# Reading nanobody mutations against a nuclease-like protein

The target is a nuclease-like protein from the Microgenomates group.

Target sequence: MATETIRIDKSTEKVVRIIDGDTFEINGGIKVRLIGIDTPEMKNRNMTIDCFALEAKQKLESLLVGKEVFLIKDVSETDKYGRLLRYAFLGDEMINDTLVKGGYAKISTFPPDVKFKDQLLVSERQARESNSGLWSTCE

Starting nanobody, numbered sequentially along the chain: QVQLQESGGGLVQAGGSLRLSCAASGNIEALLVMGWYRQAPGKEREFVAAIQRSGSTNYADSVKGRFTISRDNAKNTVYLQMNSLKPEDTAVYYCASGPYDYWGQGTQVTVSS

The predicted pose of the binder on its target:
């Protein structure tokens, strides 16, 4: 058996503030958009707040503000707005999945960034079946 | 880099049980998510179950209630306990680790009626 020392090539980033339930800012003014999920909008086209949008933002705040996260890219580096496209891990837990399981986000996947699509899909079904979060409140 | 080694496959009668193991070696800190996929002849590979280092789990509908995924972080090993096996569970089962770029060689599970 080969005995190879493999270095962990990941770094943590400190979360400075939350922009909405699927978007946050890290040191340096850099925005991160969570891959594979979509939270209700704090301001939609009609300048109104979607149902459960504040709850999703507040949930992400409670999880991440002032914390360090591991950011894992899929295929794409950034979206058309220049935000980093990432999965975020707080310690050993994927926050994208936490938000979906809690009913704070719906699955929203777009090729080529579909690495965890299967996991997120079953998490959404679990949240819907248990009437979690937006699935009970927002009809 | 990570290496994944599956074991525990075999032939079993419908209604029986098997326990698959997946031992990981190498850069174990990169093993944030581990899971199982399966592929039956002539079909696309499908998701079976996943477990995060935190212990959080997810199951495909077709196996929920019958299969249990578990993880021993000290041994870097993931297990799939498969109960109440059906002929449609017949497939090659692959261990995968996150972000799903590492795959084992697969282990055959055959469920006879």
């Amino acid at each position: 058996m080969a005995t190879e020392t493999i270095r962990i090539d990941k770094s943590t980033e400190k979360v400075v503030r939350i922009i909405d339930g699927d978007t946050f800012e890290i040191n340096g003014g850099i925005k991160v958009r969570l891959i594979g999920i979509d939270t209700p909008e704090m301001k939609n086209r009609n300048m109104t707040i979607d149902c459960f949008a504040l709850e999703a933002k507040q949930k992400l705040e409670s999880l991440l503000v002032g914390k360090e996260v591991f950011l894992i890219k899929d295929v794409s580096e950034t979206d058309k707005y220049g935000r980093l496209l990432r999965y975020a891990f707080l310690g050993d837990e994927m926050i994208n999945d936490t938000l979906v399981k809690g009913g704070y986000a719906k699955i929203s996947t777009f090729p080529p960034d579909v690495k965890f699509k299967d996991q997120l899909l079953v998490s959404e079904r679990q949240a819907r079946e248990s009437n979690s979060g937006l699935w009970s409140t927002c009809e | 880099q990570v290496q994944l080694q599956e074991s525990g496959g075999g032939l079993v009668q419908a209604g029986g049980s098997l326990r698959l193991s997946c031992a990981a070696s190498g850069n174990i800190e990169a093993l944030l998510v581990m899971g199982w996929y399966r592929q039956a002849p002539g079909k696309e590979r499908e998701f079976v179950a996943a477990i995060q280092r935190s212990g959080s789990t997810n199951y495909a509908d077709s196996v929920k209630g019958r299969f249990t995924i578990s993880r021993d972080n000290a041994k870097n090993t993931v297990y799939l306990q498969m109960n109440s096996l059906k002929p449609e569970d017949t497939a090659v089962y692959y261990c995968a680790s996150g972000p799903y770029d590492y795959w084992g060689q697969g282990t055959q599970v055959t469920v006879s009626s």

Every structure and binding effect described here is a computer prediction, not a measurement.

## 1. Ser54Lys

Ser54Lys, in CDR2 of the nanobody, gives a large predicted loss against the starting design, which remains the baseline. Ser54 lies against target Asp92 and Glu93, with a backbone-to-backbone hydrogen bond to Asp92 and a hydrogen bond to Glu93. Lysine looks attractive beside these acids, yet the mutant has no reliable bound structure. A likely reading is that this close-fitting spot needs a short polar group more than a complementary charge.

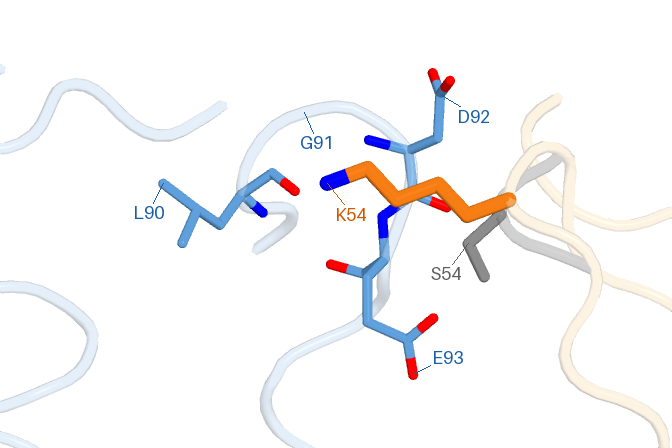
Ser54Lys overlaid on the baseline pose near target Asp92 and Glu93, with the old side chain in gray, the new one in orange and target residues in blue. Each close-up shows one of several predicted models, with close polar atoms joined by dashes; the text follows the consensus of the predictions, so the two can differ.

## 2. Gln52His

With Gln52His, also in CDR2, predicted binding is sharply reduced, so glutamine stays. Gln52 hydrogen-bonds to the backbone of target Met94 and to target Asp97. Histidine can form hydrogen bonds too, but its shorter, stiffer side chain may not reach the same partners. The mutant cannot be placed on the target with confidence, so that explanation is an inference.

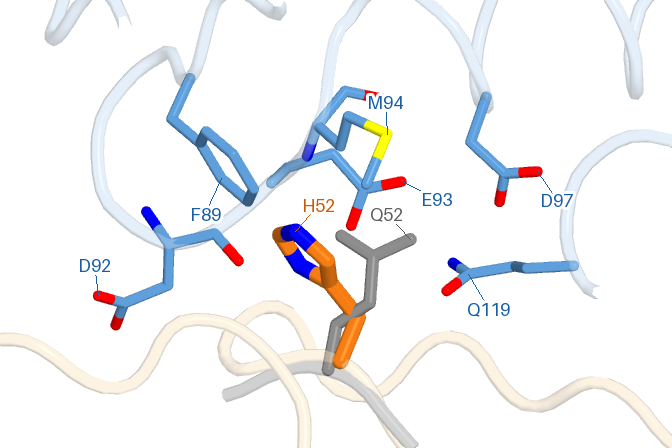
Gln52His on the baseline pose, with target Met94, Asp97 and their neighbours.

## 3. Gly26Val, Leu32Tyr and Pro99Met

Combining Gly26Val and Leu32Tyr in CDR1 with Pro99Met in CDR3 makes a much poorer predicted binder, and none is kept. In the baseline, Gly26 grazes target Ile6, Leu32 rests on target Phe89, and Pro99 sits against target Ile72, Lys115 and Phe116. Each replacement is larger, so crowding on this mostly hydrophobic surface is plausible. No dependable complex emerges, however, and no single mutation can be blamed.

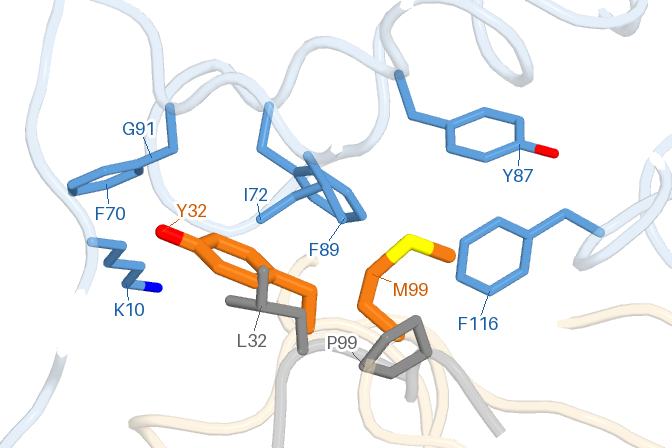
Pro99Met and Leu32Tyr on the baseline pose, near target Phe70, Ile72, Phe89 and Phe116.

## 4. Leu32Trp, Asn58Phe and Pro99Val

Leu32Trp, Asn58Phe and Pro99Val, one in each CDR, together bring a large predicted loss, and the baseline stands. Nanobody Asn58 lies along a target helix, touching Gln119 and Val122 and hydrogen-bonding to Ser123. A phenylalanine side chain cannot supply that bond. Tryptophan also adds bulk near target Phe89, while valine removes proline's restraint on CDR3. Any of these could explain why the mutant finds no convincing placement.

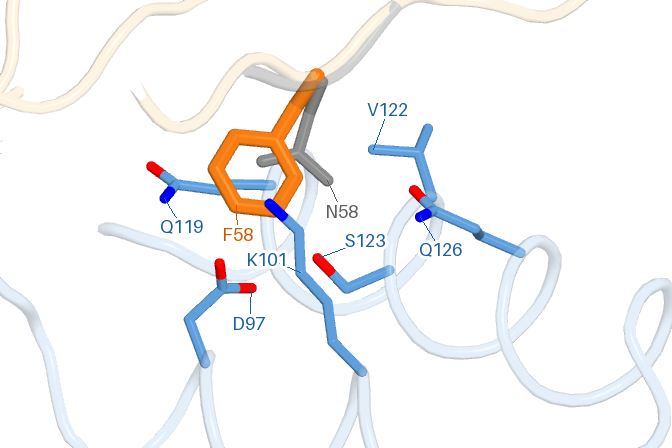
Asn58Phe on the baseline pose, beside target Gln119, Val122 and Ser123.

## 5. Ser54Gly

The CDR2 mutant Ser54Gly is expected to be a far weaker binder and is dropped. Its bound arrangement is uncertain. Glycine could in principle keep the backbone hydrogen bond to target Asp92, but it has no hydroxyl to offer target Glu93, and it makes the loop more flexible. Since removing the side chain also hurts, excess bulk seems not to be the only hazard here.

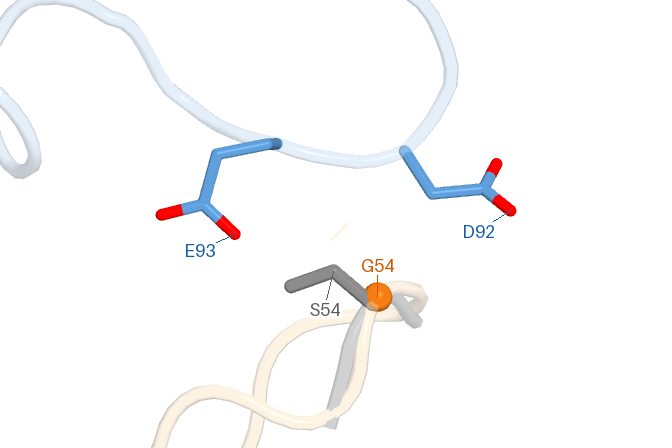
Ser54Gly on the baseline pose, next to target Asp92 and Glu93.

## 6. Asp101Leu

Predicted binding falls steeply with Asp101Leu in CDR3, so aspartate is retained. Nanobody Asp101 forms a salt bridge with target Lys115. Leucine has a similar branched shape but no charge, and the mutant yields no trustworthy complex. This suggests that the charge pair matters, although an effect on the shape of the loop cannot be excluded.

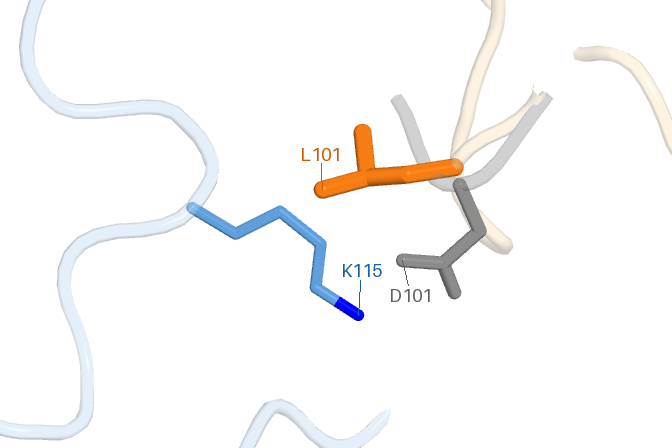
Asp101Leu on the baseline pose, with target Lys115.

## 7. Ser54Tyr

Ser54Tyr in CDR2 is a much poorer predicted binder, leaving the baseline as it was. Tyrosine has a hydroxyl, but carries it at the far end of a ring, probably too far out to reproduce serine's bond to target Glu93. No clear binding mode is found. Taken together, lysine, glycine and tyrosine suggest that this position needs both small size and a hydrogen-bonding group close to the backbone.

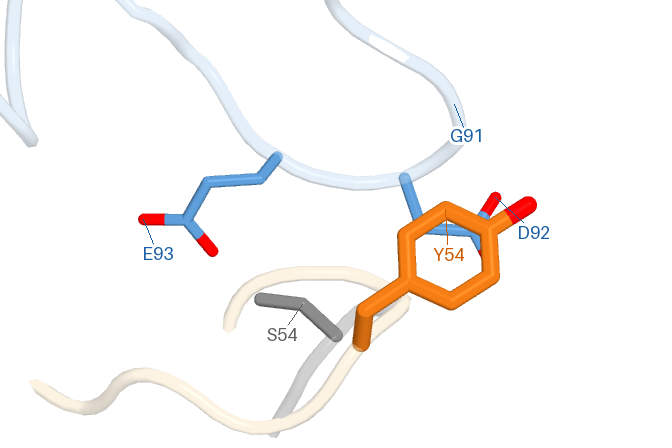
Ser54Tyr on the baseline pose, beside target Gly91, Asp92 and Glu93.

## 8. Asn27Asp, Gln52Asn and Asn58Phe

Asn27Asp in CDR1, with Gln52Asn and Asn58Phe in CDR2, greatly reduces predicted binding, and the set is discarded. Asn27 only brushes target Ile6 and Arg7, whereas the other two positions are well engaged. Asparagine at 52 keeps the amide but is one methylene shorter, perhaps too short for target Met94 and Asp97. Phenylalanine at 58 again has no polar group for target Ser123. The new contacts are unresolved, and the effects cannot be separated.

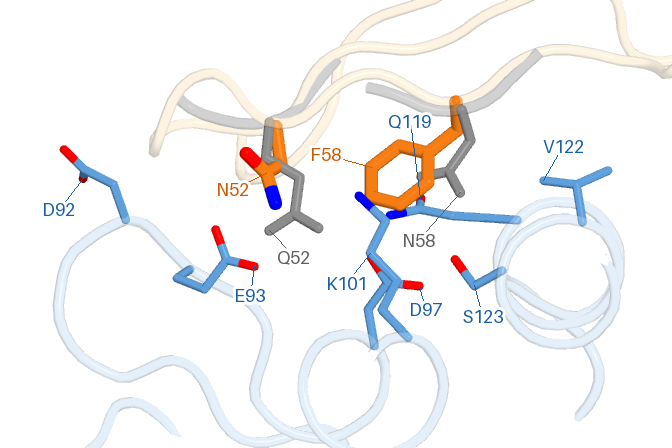
Asn58Phe and Gln52Asn on the baseline pose, near target Asp97, Gln119, Val122 and Ser123.

## 9. Leu32Gln, Asn58Arg and Tyr100Leu

This mutant carries Leu32Gln in CDR1, Asn58Arg in CDR2 and Tyr100Leu in CDR3. It shows a large predicted loss and is not carried forward. With no credible complex, only the old contacts offer clues. Glutamine would put a polar amide against target Phe89, and arginine a long, charged chain where asparagine fits against the target helix. Tyr100 makes only slight contact with target Lys115, though its mutation may still contribute.

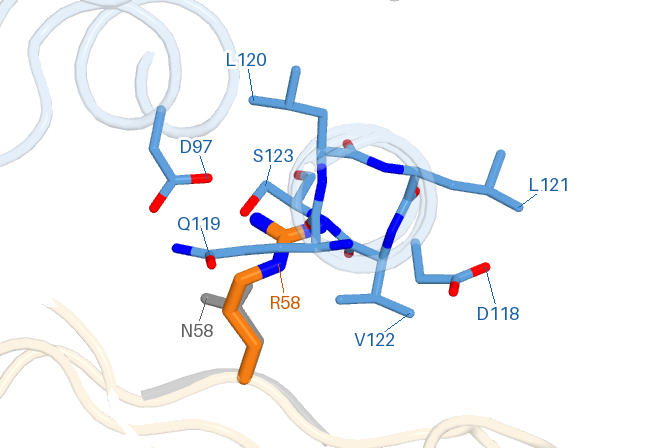
Asn58Arg on the baseline pose, with target Asp97 and the stretch from Asp118 to Ser123.

## 10. Ala30Gly, Ser56Arg and Tyr59Leu

Ala30Gly in CDR1 plus Ser56Arg and Tyr59Leu in CDR2 is expected to give a far weaker binder, so the baseline holds. Ser56 hydrogen-bonds to target Glu93, Tyr59 just reaches target Val122, and Ala30 has no consistent partner. Arginine might seem a natural match for Glu93, but the mutant has no well-defined position on the target. The long side chain may overshoot, or the other mutations may unsettle their loops.

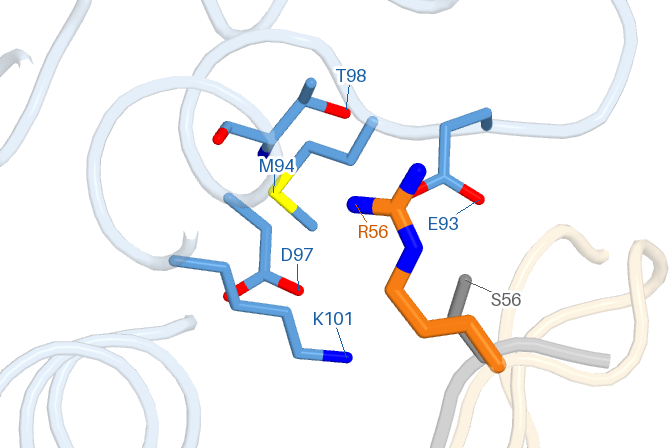
Ser56Arg on the baseline pose, near target Glu93, Asp97 and Lys101.

## 11. Gly26Leu, Glu29Met and Gln52Arg

With Gly26Leu and Glu29Met in CDR1 and Gln52Arg in CDR2, predicted binding is heavily reduced, and all three are set aside. In the baseline, Gly26 skims target Ile6 and Glu29 leans on target Ile8. Arginine could pair with target Asp97, but may not fit the space where glutamine bonds to both Asp97 and Met94. The Gln52His result makes this a reasonable suspicion, although the mutations are not isolated and the modelled complex is unreliable.

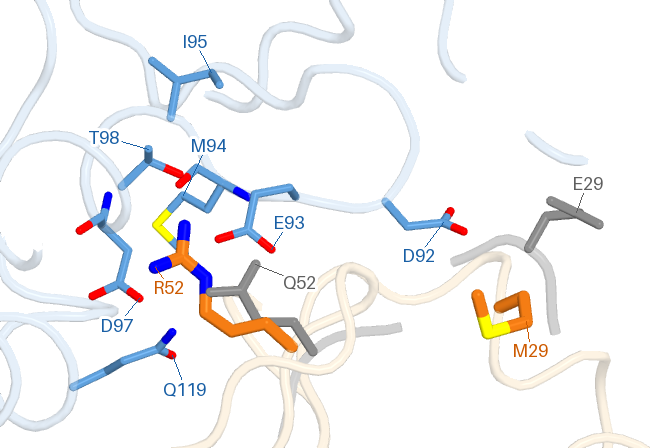
Gln52Arg and Glu29Met on the baseline pose, with target residues including Glu93, Met94 and Asp97.

## 12. Glu29Tyr

Glu29Tyr in CDR1 gives a predicted gain and becomes the new baseline. Where glutamate lay against target Ile8, tyrosine rests on target Phe70, and nanobody Leu32 picks up a contact with Phe70 as well. The glutamate had no salt bridge to the target to lose. An aromatic ring probably suits this hydrophobic strand surface better than a carboxylate, which is costly to shield from water.

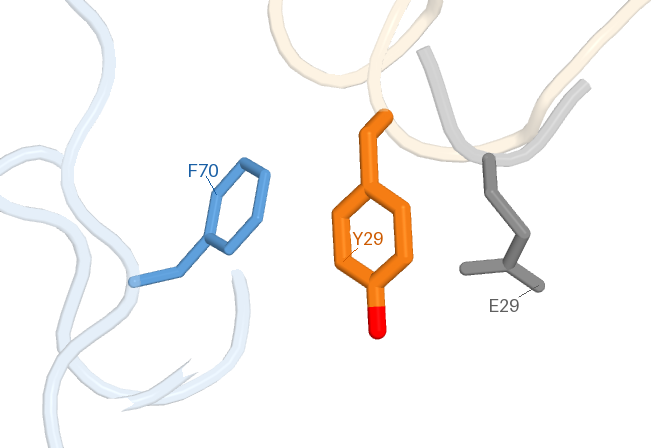
Glu29Tyr beside target Phe70, with the previous binder overlaid on the new pose.

## 13. Pro99Ile

Adding Pro99Ile in CDR3 makes a poorer predicted binder than the Tyr29 baseline, so proline stays. Both side chains contact target Ile72 and Phe116, which leaves the loss unexplained by contacts. One possibility is that proline's ring holds CDR3 in a useful shape that isoleucine supports less well.

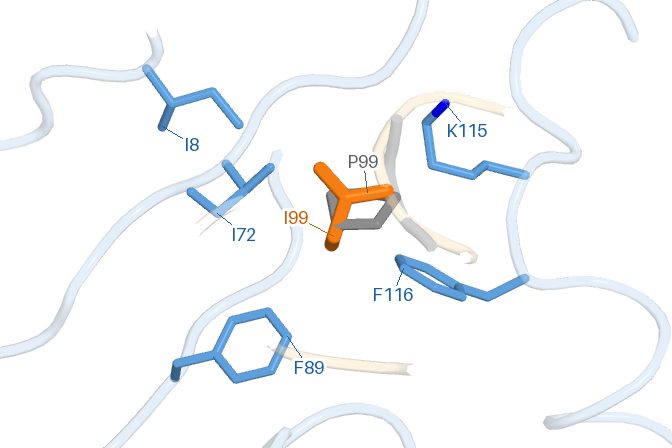
Pro99Ile among target Ile8, Ile72, Phe89, Lys115 and Phe116.

## 14. Gln52Met

Gln52Met in CDR2 causes a large predicted loss against the Tyr29 baseline and is not adopted. Methionine roughly matches glutamine in length and flexibility, but lacks the amide that bonds to target Met94 and Asp97. The mutant settles into no dependable pose. Alongside the histidine result, this implies that position 52 needs both reach and suitably placed hydrogen-bonding atoms.

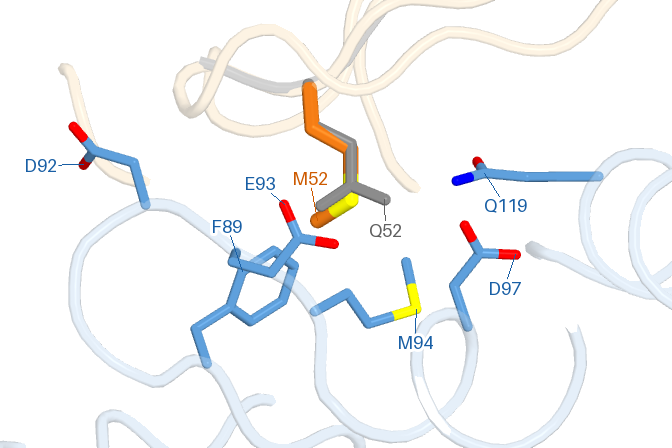
Gln52Met on the baseline pose, near target Phe89, Met94, Asp97 and Gln119.

## 15. Ile28Ser, Gly98Tyr and Tyr100Phe

When Ile28Ser in CDR1 joins Gly98Tyr and Tyr100Phe in CDR3, predicted binding is improved, and all three enter the baseline. Gly98 hardly reached target Phe116, whereas Tyr98 lies against both Lys115 and Phe116. Position 28 has no persistent target contact before or after, and position 100 loses its faint contact with Lys115. Tyr98 is the likeliest contributor, since a ring can fit against both a phenylalanine and the aliphatic part of a lysine, but no mutant tests it alone.

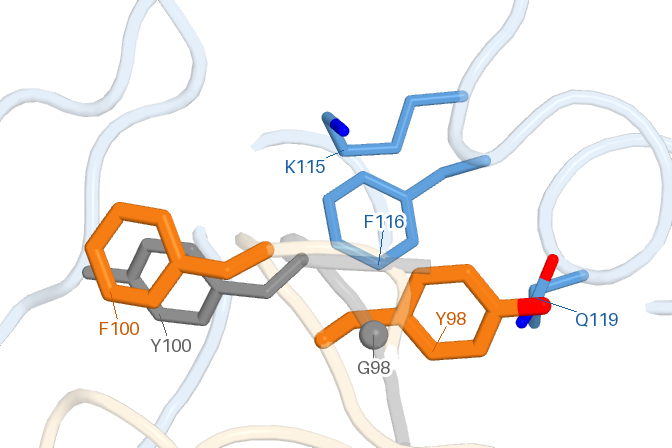
Gly98Tyr and Tyr100Phe with target Lys115, Phe116 and Gln119.

## What the predictions favor

The best design carries Ile28Ser, Glu29Tyr, Gly98Tyr and Tyr100Phe. Its interface is modelled with confidence, and it is expected to be a much stronger binder than the starting nanobody.

Final sequence: QVQLQESGGGLVQAGGSLRLSCAASGNSYALLVMGWYRQAPGKEREFVAAIQRSGSTNYADSVKGRFTISRDNAKNTVYLQMNSLKPEDTAVYYCASYPFDYWGQGTQVTVSS

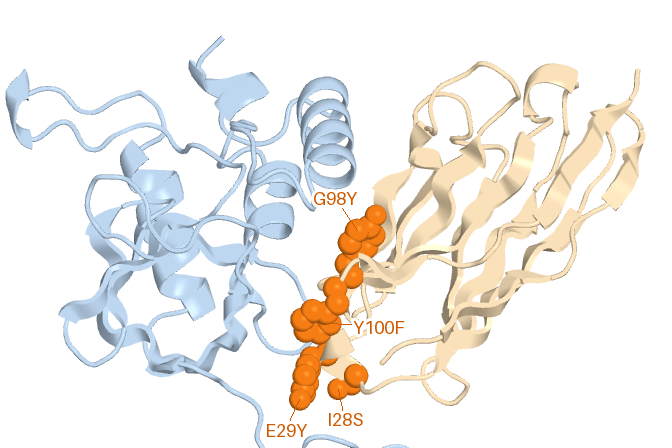
The whole final complex, with the target in pale blue, the nanobody in pale orange and the side chains that differ from the start as orange spheres.

The predictions favor keeping the nanobody's precise polar contacts: glutamine at 52 for target Met94 and Asp97, serine at 54 for target Asp92 and Glu93, and aspartate at 101 for target Lys115. Single mutations support each of these. Ser56 and Asn58 also make hydrogen bonds, but were changed only in combinations.

On the target's hydrophobic surface, the predictions favor aromatic and nonpolar side chains. In the final model, nanobody Tyr29 covers target Phe70 and Lys10, Leu32 meets target Ile72 and Phe89, and Tyr98 lies on target Lys115 and Phe116. Proline is preferred over isoleucine at 99, where it touches Ile72 and bonds through its backbone to Lys115.

Other nanobody contacts were never varied. These include Val33 against target Phe89 and Phe116, framework Tyr37 and Phe47 on the target helix bearing Asp118, and salt bridges from Arg53, Asp61 and Lys64 to target Asp92, Arg125 and Glu129, respectively.

The predictions argue against resizing the hydrogen-bonding residues of CDR2, replacing polar anchors with hydrophobic groups, or adding lysine or arginine simply because a target acid is nearby. They favor leaving that network intact and adding aromatic contact where CDR1 and CDR3 make little use of the hydrophobic surface.